# Reading a nanobody interface on a (2Fe-2S)-binding protein

The target is a (2Fe-2S)-binding protein from Pseudomonadota, or possibly one domain of it. The site combines an exposed strand, a nearby aspartate and loops bearing proline and aromatic side chains.

Target sequence: MSYVTLCKAKNIMEGELAAFSIDGDDVMLVWPDGGEMKAFQGTCPHQKVPLWSTFNGRIITCQFHNWVFDGRTGKGLSPTGCELKEYPLRIEDGMVQVQLQP

Starting nanobody: QVQLVESGGGSVQPGGSLRLSCVVSGYTYSIYFAGWFRQVPGKGLEWVSGIRVPSGTTYYADSVKGRFTISQDNAKNTVYLQMNSLKPEDTAMYYCAALIRGPSGEIIGPYWGKGTQVTVSS

The two are predicted to dock like this:
Amino acid sequence: MSYVTLCKAKNIMEGELAAFSIDGDDVMLVWPDGGEMKAFQGTCPHQKVPLWSTFNGRIITCQFHNWVFDGRTGKGLSPTGCELKEYPLRIEDGMVQVQLQP
Amino acid sequence: QVQLVESGGGSVQPGGSLRLSCVVSGYTYSIYFAGWFRQVPGKGLEWVSGIRVPSGTTYYADSVKGRFTISQDNAKNTVYLQMNSLKPEDTAMYYCAALIRGPSGEIIGPYWGKGTQVTVSS
């Protein structure tokens, strides 16, 4: 159960979302306005497509089914009835790292 | 510069077929995901189909399953949408879009084409 490196921490700004495909896993980094950077699954829970999404600093919107998620928690906003899995995240030596496997 | 160029649109009668092509160029590493969206004037963008590259895993909106087939040809950097059993409600501007994989695994995009018109009418 090791951490994998995604990017330099300085490459991500508050209010942004960045997506990665690493070792066959899809993950996205989300830094909501006024919140903390977090890592969520990068696939839509419904069909496991990549989350082809937009982010306005608060709300993640999936382009495939117009599902919406809270950028702080990954929870679906009504009427979206599912949630995004969150991965442990750390910053080491200026690098954002996530644990994709338990 | 990443560029996507669609072709293959046109006018057909209900029940007809069209094959759309999207040539993707100007990327440095690889295509991660490509897909088709469509838009009827006055309405929002609707997702149609997608394909993961290189695995070839395909995805379809419920409204087109069984009628449309997405495919890829890596040698030609081209993504195709075969549209069969076309209906008047398939009339729309069709856009190709792609997500590109960068050198460190970062997903870059989406990049969009200019669109190609599909019209299904008697």

Numbering runs sequentially along each chain, with no antibody scheme. Every structure and outcome here is computed rather than measured, with binding judged by a model's assessment of the interface.

At the start, the binder's CDR3 pairs with the target strand through backbone hydrogen bonds, from G105 to target S21 and from I107 to target A19. Binder Y32 and R52 engage target D26, while binder F33, F37, A97, L99 and P110 gather around target W52. Each step alters the parent sequence, meaning the best binder so far, and its substitutions carry forward only if the prediction improves.

## 1. F33V and E106K

What happens when F33V in CDR1 accompanies E106K in CDR3? Predicted binding is stronger, and both enter the parent sequence. The smaller V33 keeps target P50 and W52 but loses F64. K106 still touches target F20 and adds packing on A18, a hydrogen bond to the N11 backbone and a salt bridge with E16. The charge reversal may outweigh the lost packing, though neither substitution is tested alone.

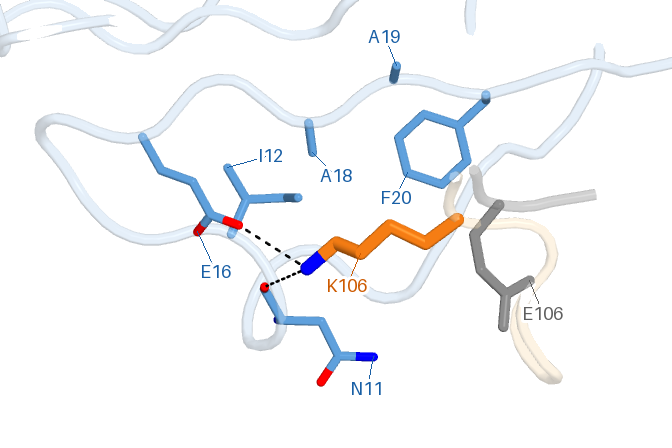
E106K near target N11, E16, A18 and F20, with the old side chain gray, the new one orange and target residues blue. In every panel, a dashed line is a polar contact in that particular model; the discussion ignores those that don't recur across predictions.

## 2. Y32L and A34Q

How does CDR1 take Y32L with A34Q? The variant is far less likely to bind, by the model, and has no reliable placement. Leucine cannot make the hydrogen bond that Y32 offers target D26, and glutamine may crowd a position where alanine only grazes target W52.

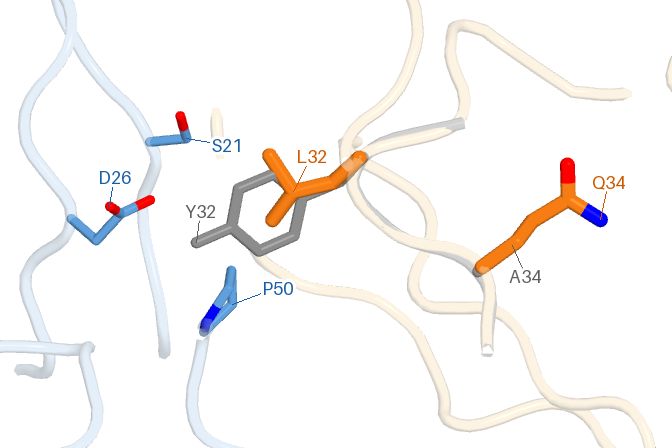
Y32L and A34Q laid onto the earlier pose, beside target S21, D26 and P50.

## 3. R101L and I107Y

What about R101L and I107Y, both in CDR3? The pair is predicted to be advantageous and carries forward. L101 rests against target S21, which arginine hardly reaches. Y107 keeps the backbone bond to target A19, adds packing on S21 and P50, and hydrogen-bonds to D26. Tyrosine plausibly suits this spot because its ring covers the strand while its hydroxyl reaches the carboxylate. Binder Y32 and G105 also gain hydrogen bonds to target S21, although K106 loses its salt bridge.

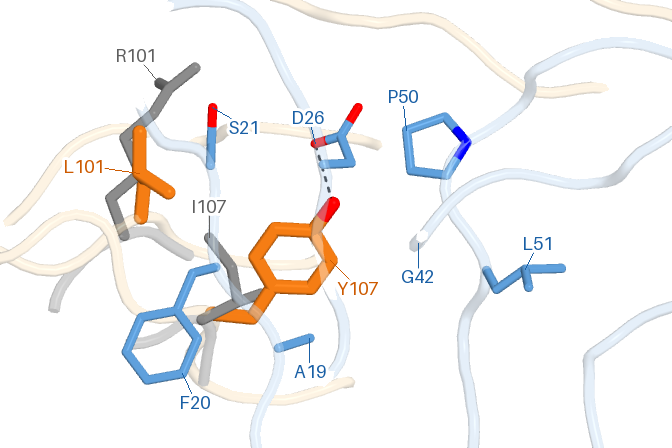
I107Y and R101L with target A19, F20, S21, D26 and P50.

## 4. Y32H, V33F, L99I and S104G

Where do Y32H and V33F in CDR1 lead when joined by L99I and S104G in CDR3? They give stronger predicted binding, and all four join the parent sequence. H32 keeps only the hydrogen bond to target D26. The restored F33 touches target V49 as well as P50 and W52, and framework W47 also gains target V49, while F37 loses target Q63. I99 stays on target W52, and G104 brushes target L6, F20, S21 and I22. Fuller hydrophobic coverage may help, but the credit cannot be divided.

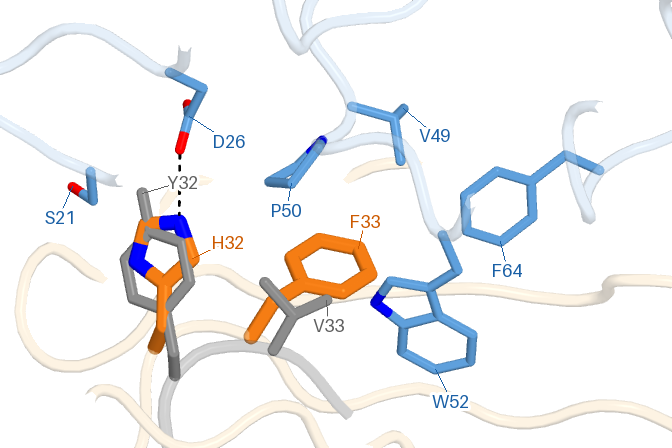
Y32H and V33F with target S21, D26, V49, P50 and W52.

## 5. R52K, Y59W, I99Y and Y107D

Suppose CDR2 takes R52K and Y59W while CDR3 takes I99Y and Y107D: what follows? Predicted binding is much weaker, with no convincing complex. Aspartate at 107 would bring a negative charge near target D26, just as that residue loses its arginine partner. The two larger rings may also be hard to fit.

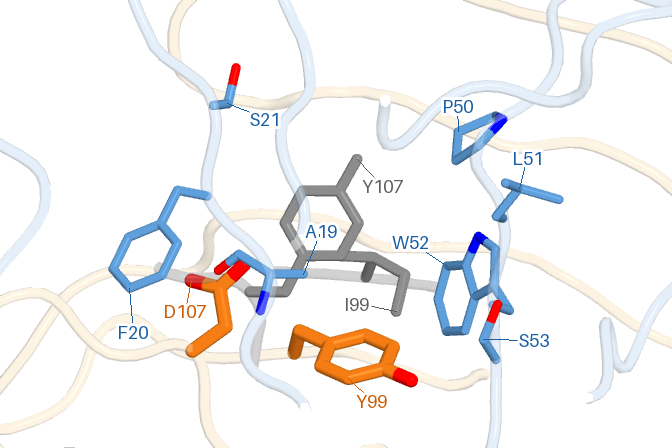
Y107D and I99Y with target A19, F20, S21 and W52.

## 6. I99V, G104S, Y107N and P110T

How does CDR3 fare with I99V, G104S, Y107N and P110T? The set is predicted to be severely damaging, and the binder's position becomes uncertain. In the parent sequence, I99 and P110 lie against target W52 and Y107 covers the strand, so nonpolar packing probably suffers in both places.

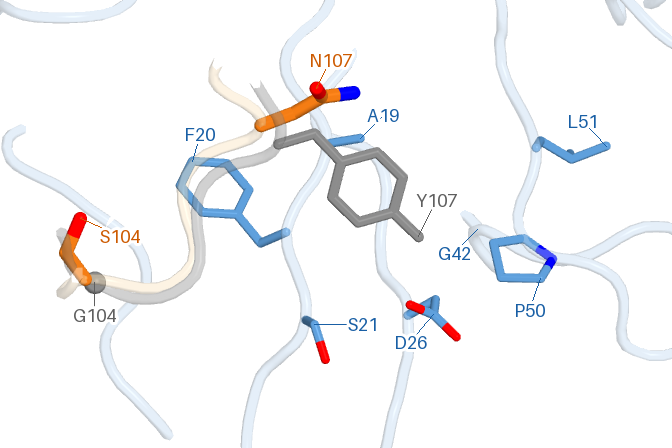
Y107N and G104S laid onto the earlier pose, near target F20, S21 and D26.

## 7. F33L and I99K

What would you expect from F33L with I99K? By the model, this design is much less likely to bind. L33 retains target P50 and W52 but loses V49. K99 touches target W52 and bonds to the L51 backbone, yet a charge in these hydrophobic surroundings may be costly. Hydrogen bonds from binder H32 to target D26 and from binder R52 to the target K48 backbone also disappear.

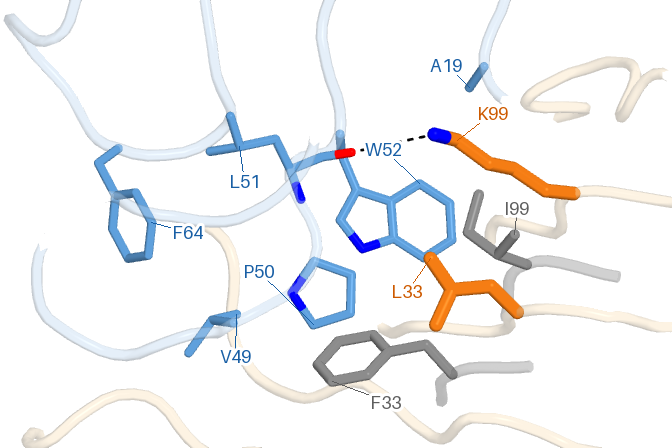
F33L and I99K with target V49, P50, L51 and W52.

## 8. F33L and G104Y

And if F33L comes with G104Y instead? Predicted binding is far weaker. Again L33 misses target V49, and binder R52 loses its bond to target K48. Y104, for all its bulk, only skims target F20. The repeated losses suggest that a ring at 33 supports the neighboring contacts, though leucine is never tested alone.

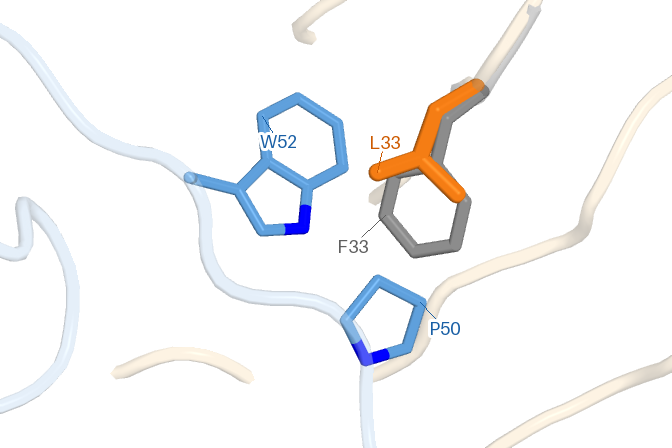
F33L beside target P50 and W52, with the old binder laid onto the new pose.

## 9. G105D and K106E

What do G105D and K106E do in CDR3? They are predicted to be strongly damaging. D105 keeps the backbone bond with target S21 and E106 still lies on target F20, so the contacts do not explain it. One possibility is repulsion between the added negative charge and acidic target residues such as E16.

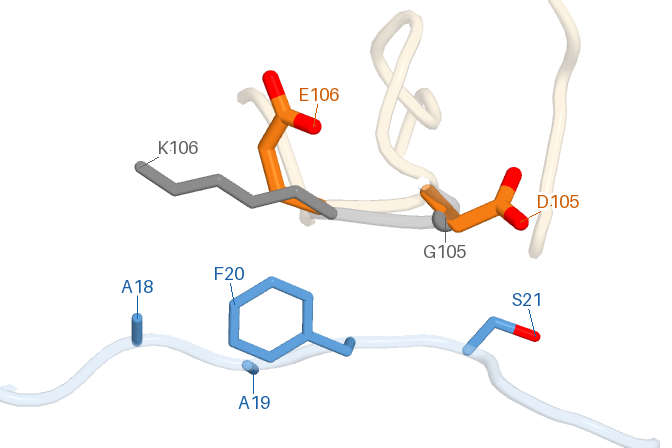
G105D and K106E along target A18, A19, F20 and S21.

## 10. H32Y and Y107I

What if H32Y and Y107I bring back two starting residues? The result is much weaker predicted binding. Y32 packs and hydrogen-bonds with target S21 and D26. I107 keeps the strand contacts but cannot bond to target D26, and L101 slips off target S21. Taken with step 3, this suggests that tyrosine is more useful at 107 than at 32.

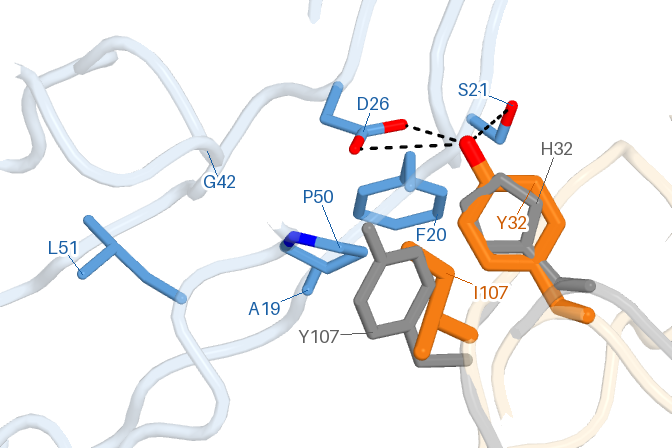
Y107I and H32Y with target A19, F20, S21 and D26.

## 11. G105S and Y107W

Which way do G105S and Y107W move the design? It becomes far less likely to bind, by the model. S105 adds a hydrogen bond to the target S21 backbone. W107 reaches target P50 and L51 and bonds to S21, but its hydrogen bond to D26 gives way to packing. Binder F33 also loses target V49. Added contacts apparently need not make up for displaced ones.

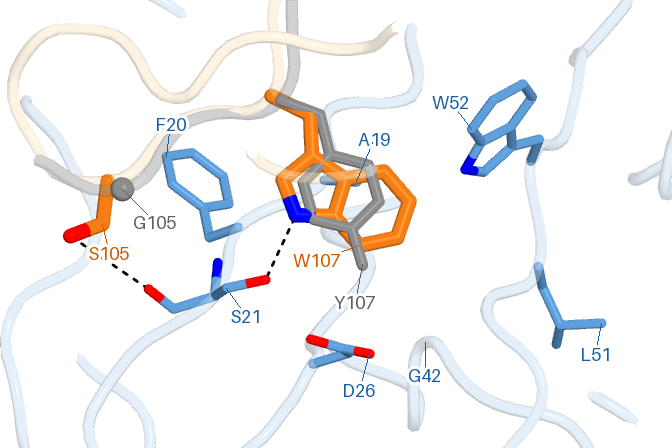
Y107W and G105S with target A19, S21, D26 and L51.

## 12. Y59F and I99L

How do the conservative substitutions Y59F and I99L turn out? Together they are predicted to be highly damaging. Without the hydroxyl, F59 keeps target K48 and V49 but loses Q47. L99 touches target P50 as well as W52. Meanwhile binder H32 shifts its hydrogen bond from target D26 to S21, and L101 leaves target S21, so small changes may unsettle the wider interface.

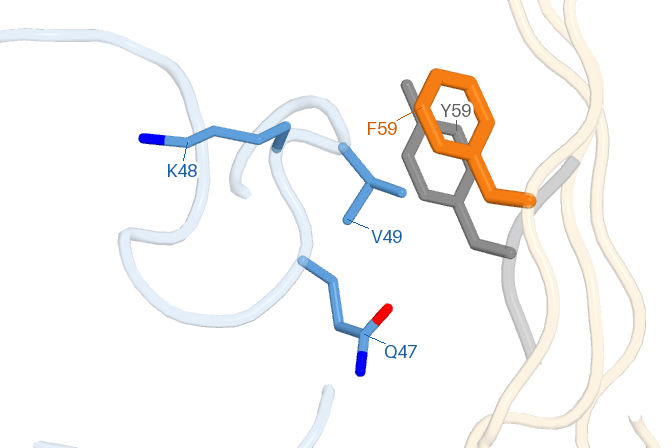
Y59F beside target Q47, K48 and V49.

## 13. I99M, G104K, G105E and Y107F

What comes of I99M, G104K, G105E and Y107F, all in CDR3? Predicted binding is far weaker, and no dependable arrangement emerges. Phenylalanine lacks the hydroxyl that reaches target D26, and replacing both glycines may restrict the turn that brings the binder's backbone alongside target S21.

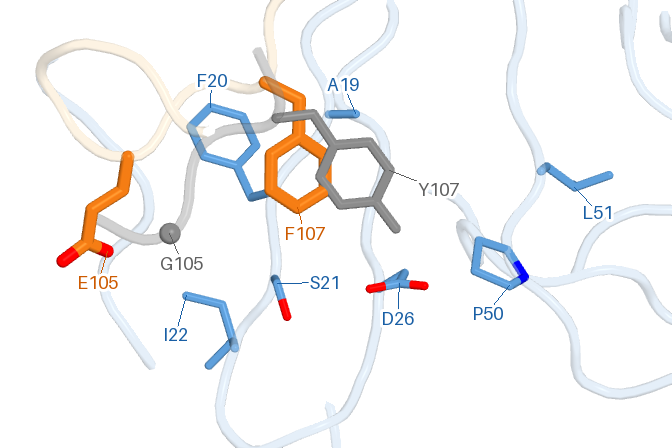
Y107F and G105E with target A19, F20, S21 and D26.

## 14. R52H and G105P

What is your guess for R52H with G105P? The model finds the variant much less likely to bind and cannot place it with confidence. Histidine, shorter and mostly neutral, is probably a poor replacement in the salt bridge with target D26. Proline has no amide hydrogen and constrains the backbone, which could disrupt pairing with target S21.

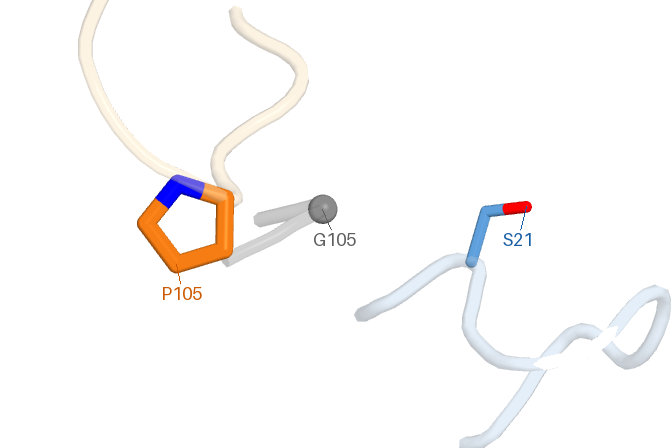
G105P laid onto the earlier pose, beside target S21.

## 15. F33M, A98Y, L101I and Y107K

How about F33M in CDR1 with A98Y, L101I and Y107K in CDR3? This combination is predicted to be very damaging, leaving the binding geometry unresolved. It removes the rings that cover target P50 and the strand. It also puts a large ring where A98 scarcely meets target W52, perhaps with too little room.

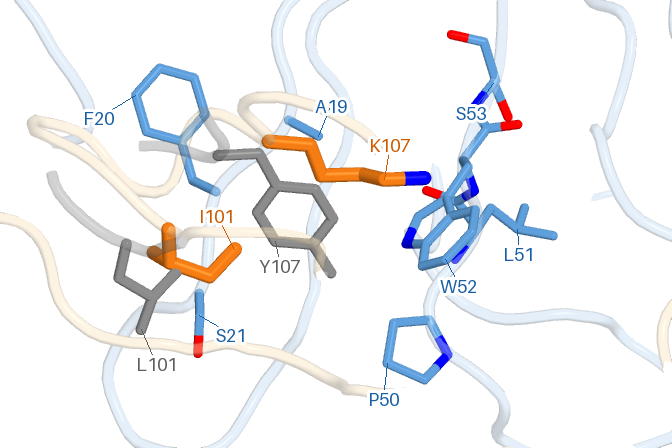
Y107K and L101I laid onto the earlier pose, near target A19, F20, S21 and W52.

## 16. H32N, F33Y, R52L and P110R

What happens when H32N, F33Y, R52L and P110R alter all three CDRs? Much weaker binding is predicted, without a trustworthy pose. Leucine cannot reproduce the bonds from binder R52 to target D26 and K48, and arginine at 110 may sit poorly where compact proline meets target W52.

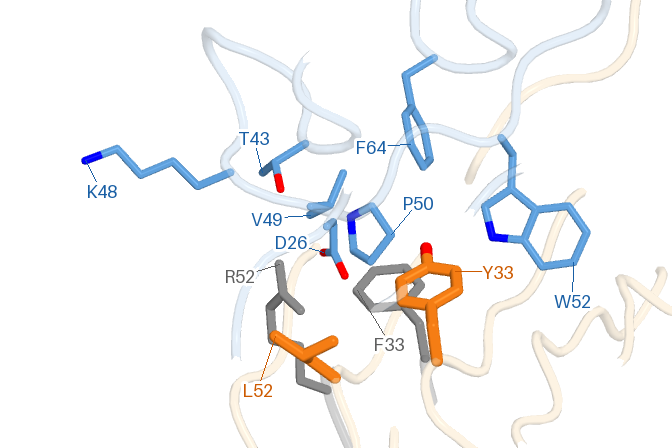
F33Y and R52L with target D26, K48, P50 and W52.

## 17. R52K and Y107S

Where does R52K with Y107S leave the binder? It is far less likely to bind, by the model, and finds no clear orientation. Lysine keeps the charge but lacks arginine's branched hydrogen-bonding group, while serine is probably too short to reach target D26. Two partners of that aspartate change together, so neither can take the blame alone.

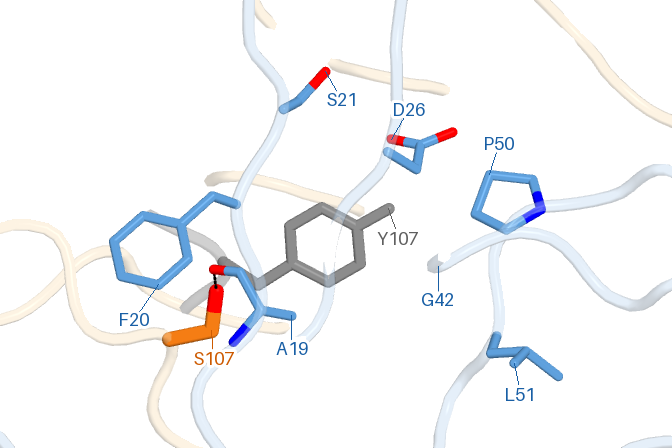
Y107S with target A19, F20, S21 and D26.

## 18. Y59H and I99V

What follows from Y59H and I99V? Predicted binding is much weaker. H59 holds target K48 and V49 but loses Q47, as F59 does in step 12, while V99 remains on target W52. Tyrosine's reach may matter, although both steps also replace binder I99.

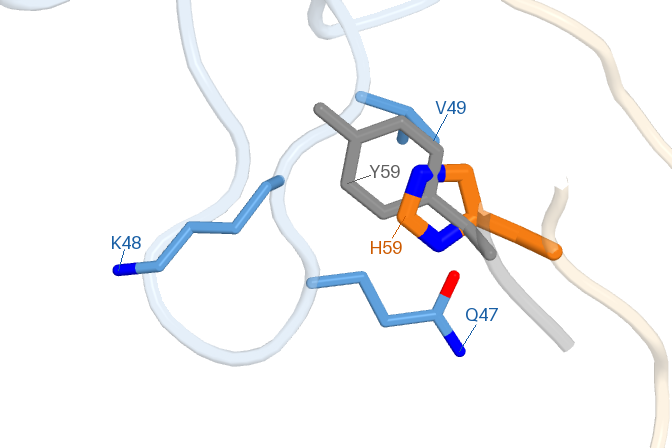
Y59H beside target Q47, K48 and V49.

## 19. Y59K, I99V, G105W and K106N

How does the design respond to Y59K, I99V, G105W and K106N? The four are predicted to be severely damaging, and the model settles on no reliable complex. Lysine removes the ring lying along target Q47, K48 and V49, and tryptophan at 105 may obstruct the close approach to target S21.

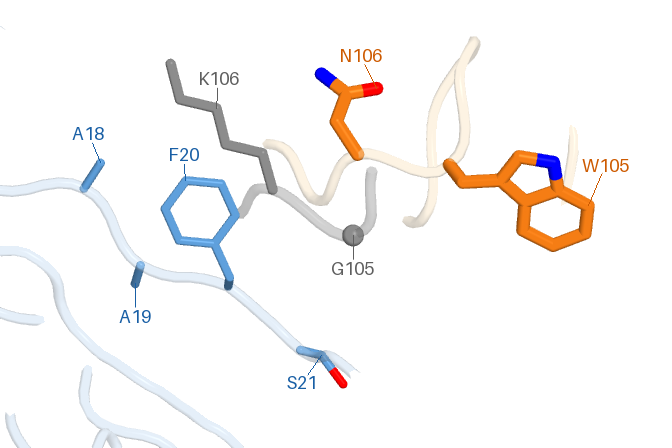
K106N and G105W laid onto the earlier pose, along target A18, A19, F20 and S21.

## What this target wants from a binder

The best design is the parent sequence from step 4, with far stronger predicted binding than the start. It carries Y32H, L99I, R101L, S104G, E106K and I107Y, with position 33 back at phenylalanine.

Final sequence: QVQLVESGGGSVQPGGSLRLSCVVSGYTYSIHFAGWFRQVPGKGLEWVSGIRVPSGTTYYADSVKGRFTISQDNAKNTVYLQMNSLKPEDTAMYYCAAIILGPGGKYIGPYWGKGTQVTVSS

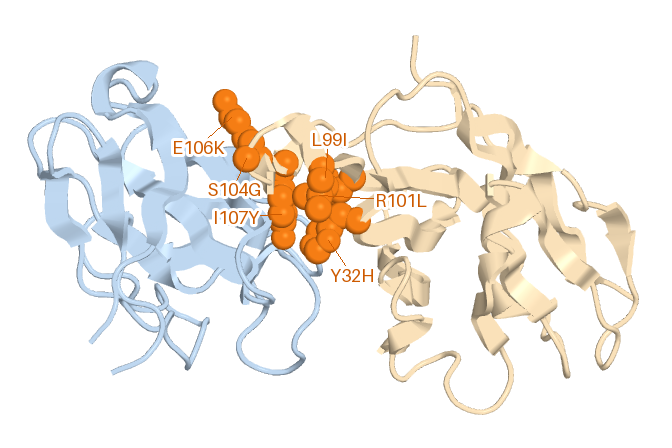
The whole final complex, with the target pale blue, the binder pale orange and side chains that differ from the start as orange spheres.

The predictions favor a CDR3 that pairs its backbone with target A19 and S21, using glycines at 104 and 105, leucine at 101 and lysine rather than glutamate at 106. Around target D26, they favor hydrogen-bond donors: binder H32, the salt-bridging R52 and Y107, whose ring also covers the strand.

On the target's loops, they favor fitted hydrophobic and aromatic side chains. Binder F33 spans target V49, P50 and W52, and binder Y59 extends to target Q47. Binder A97, I99 and P110 surround target W52 together with framework F37 and W112, while framework W47 covers target V49 and F64.

Because every step combines substitutions, these preferences are inferences. The predictions argue against acidic residues at binder positions 105 to 107, bulk or proline in the glycine turn, charge beside target W52, and even conservative replacements of binder R52, Y59 or Y107.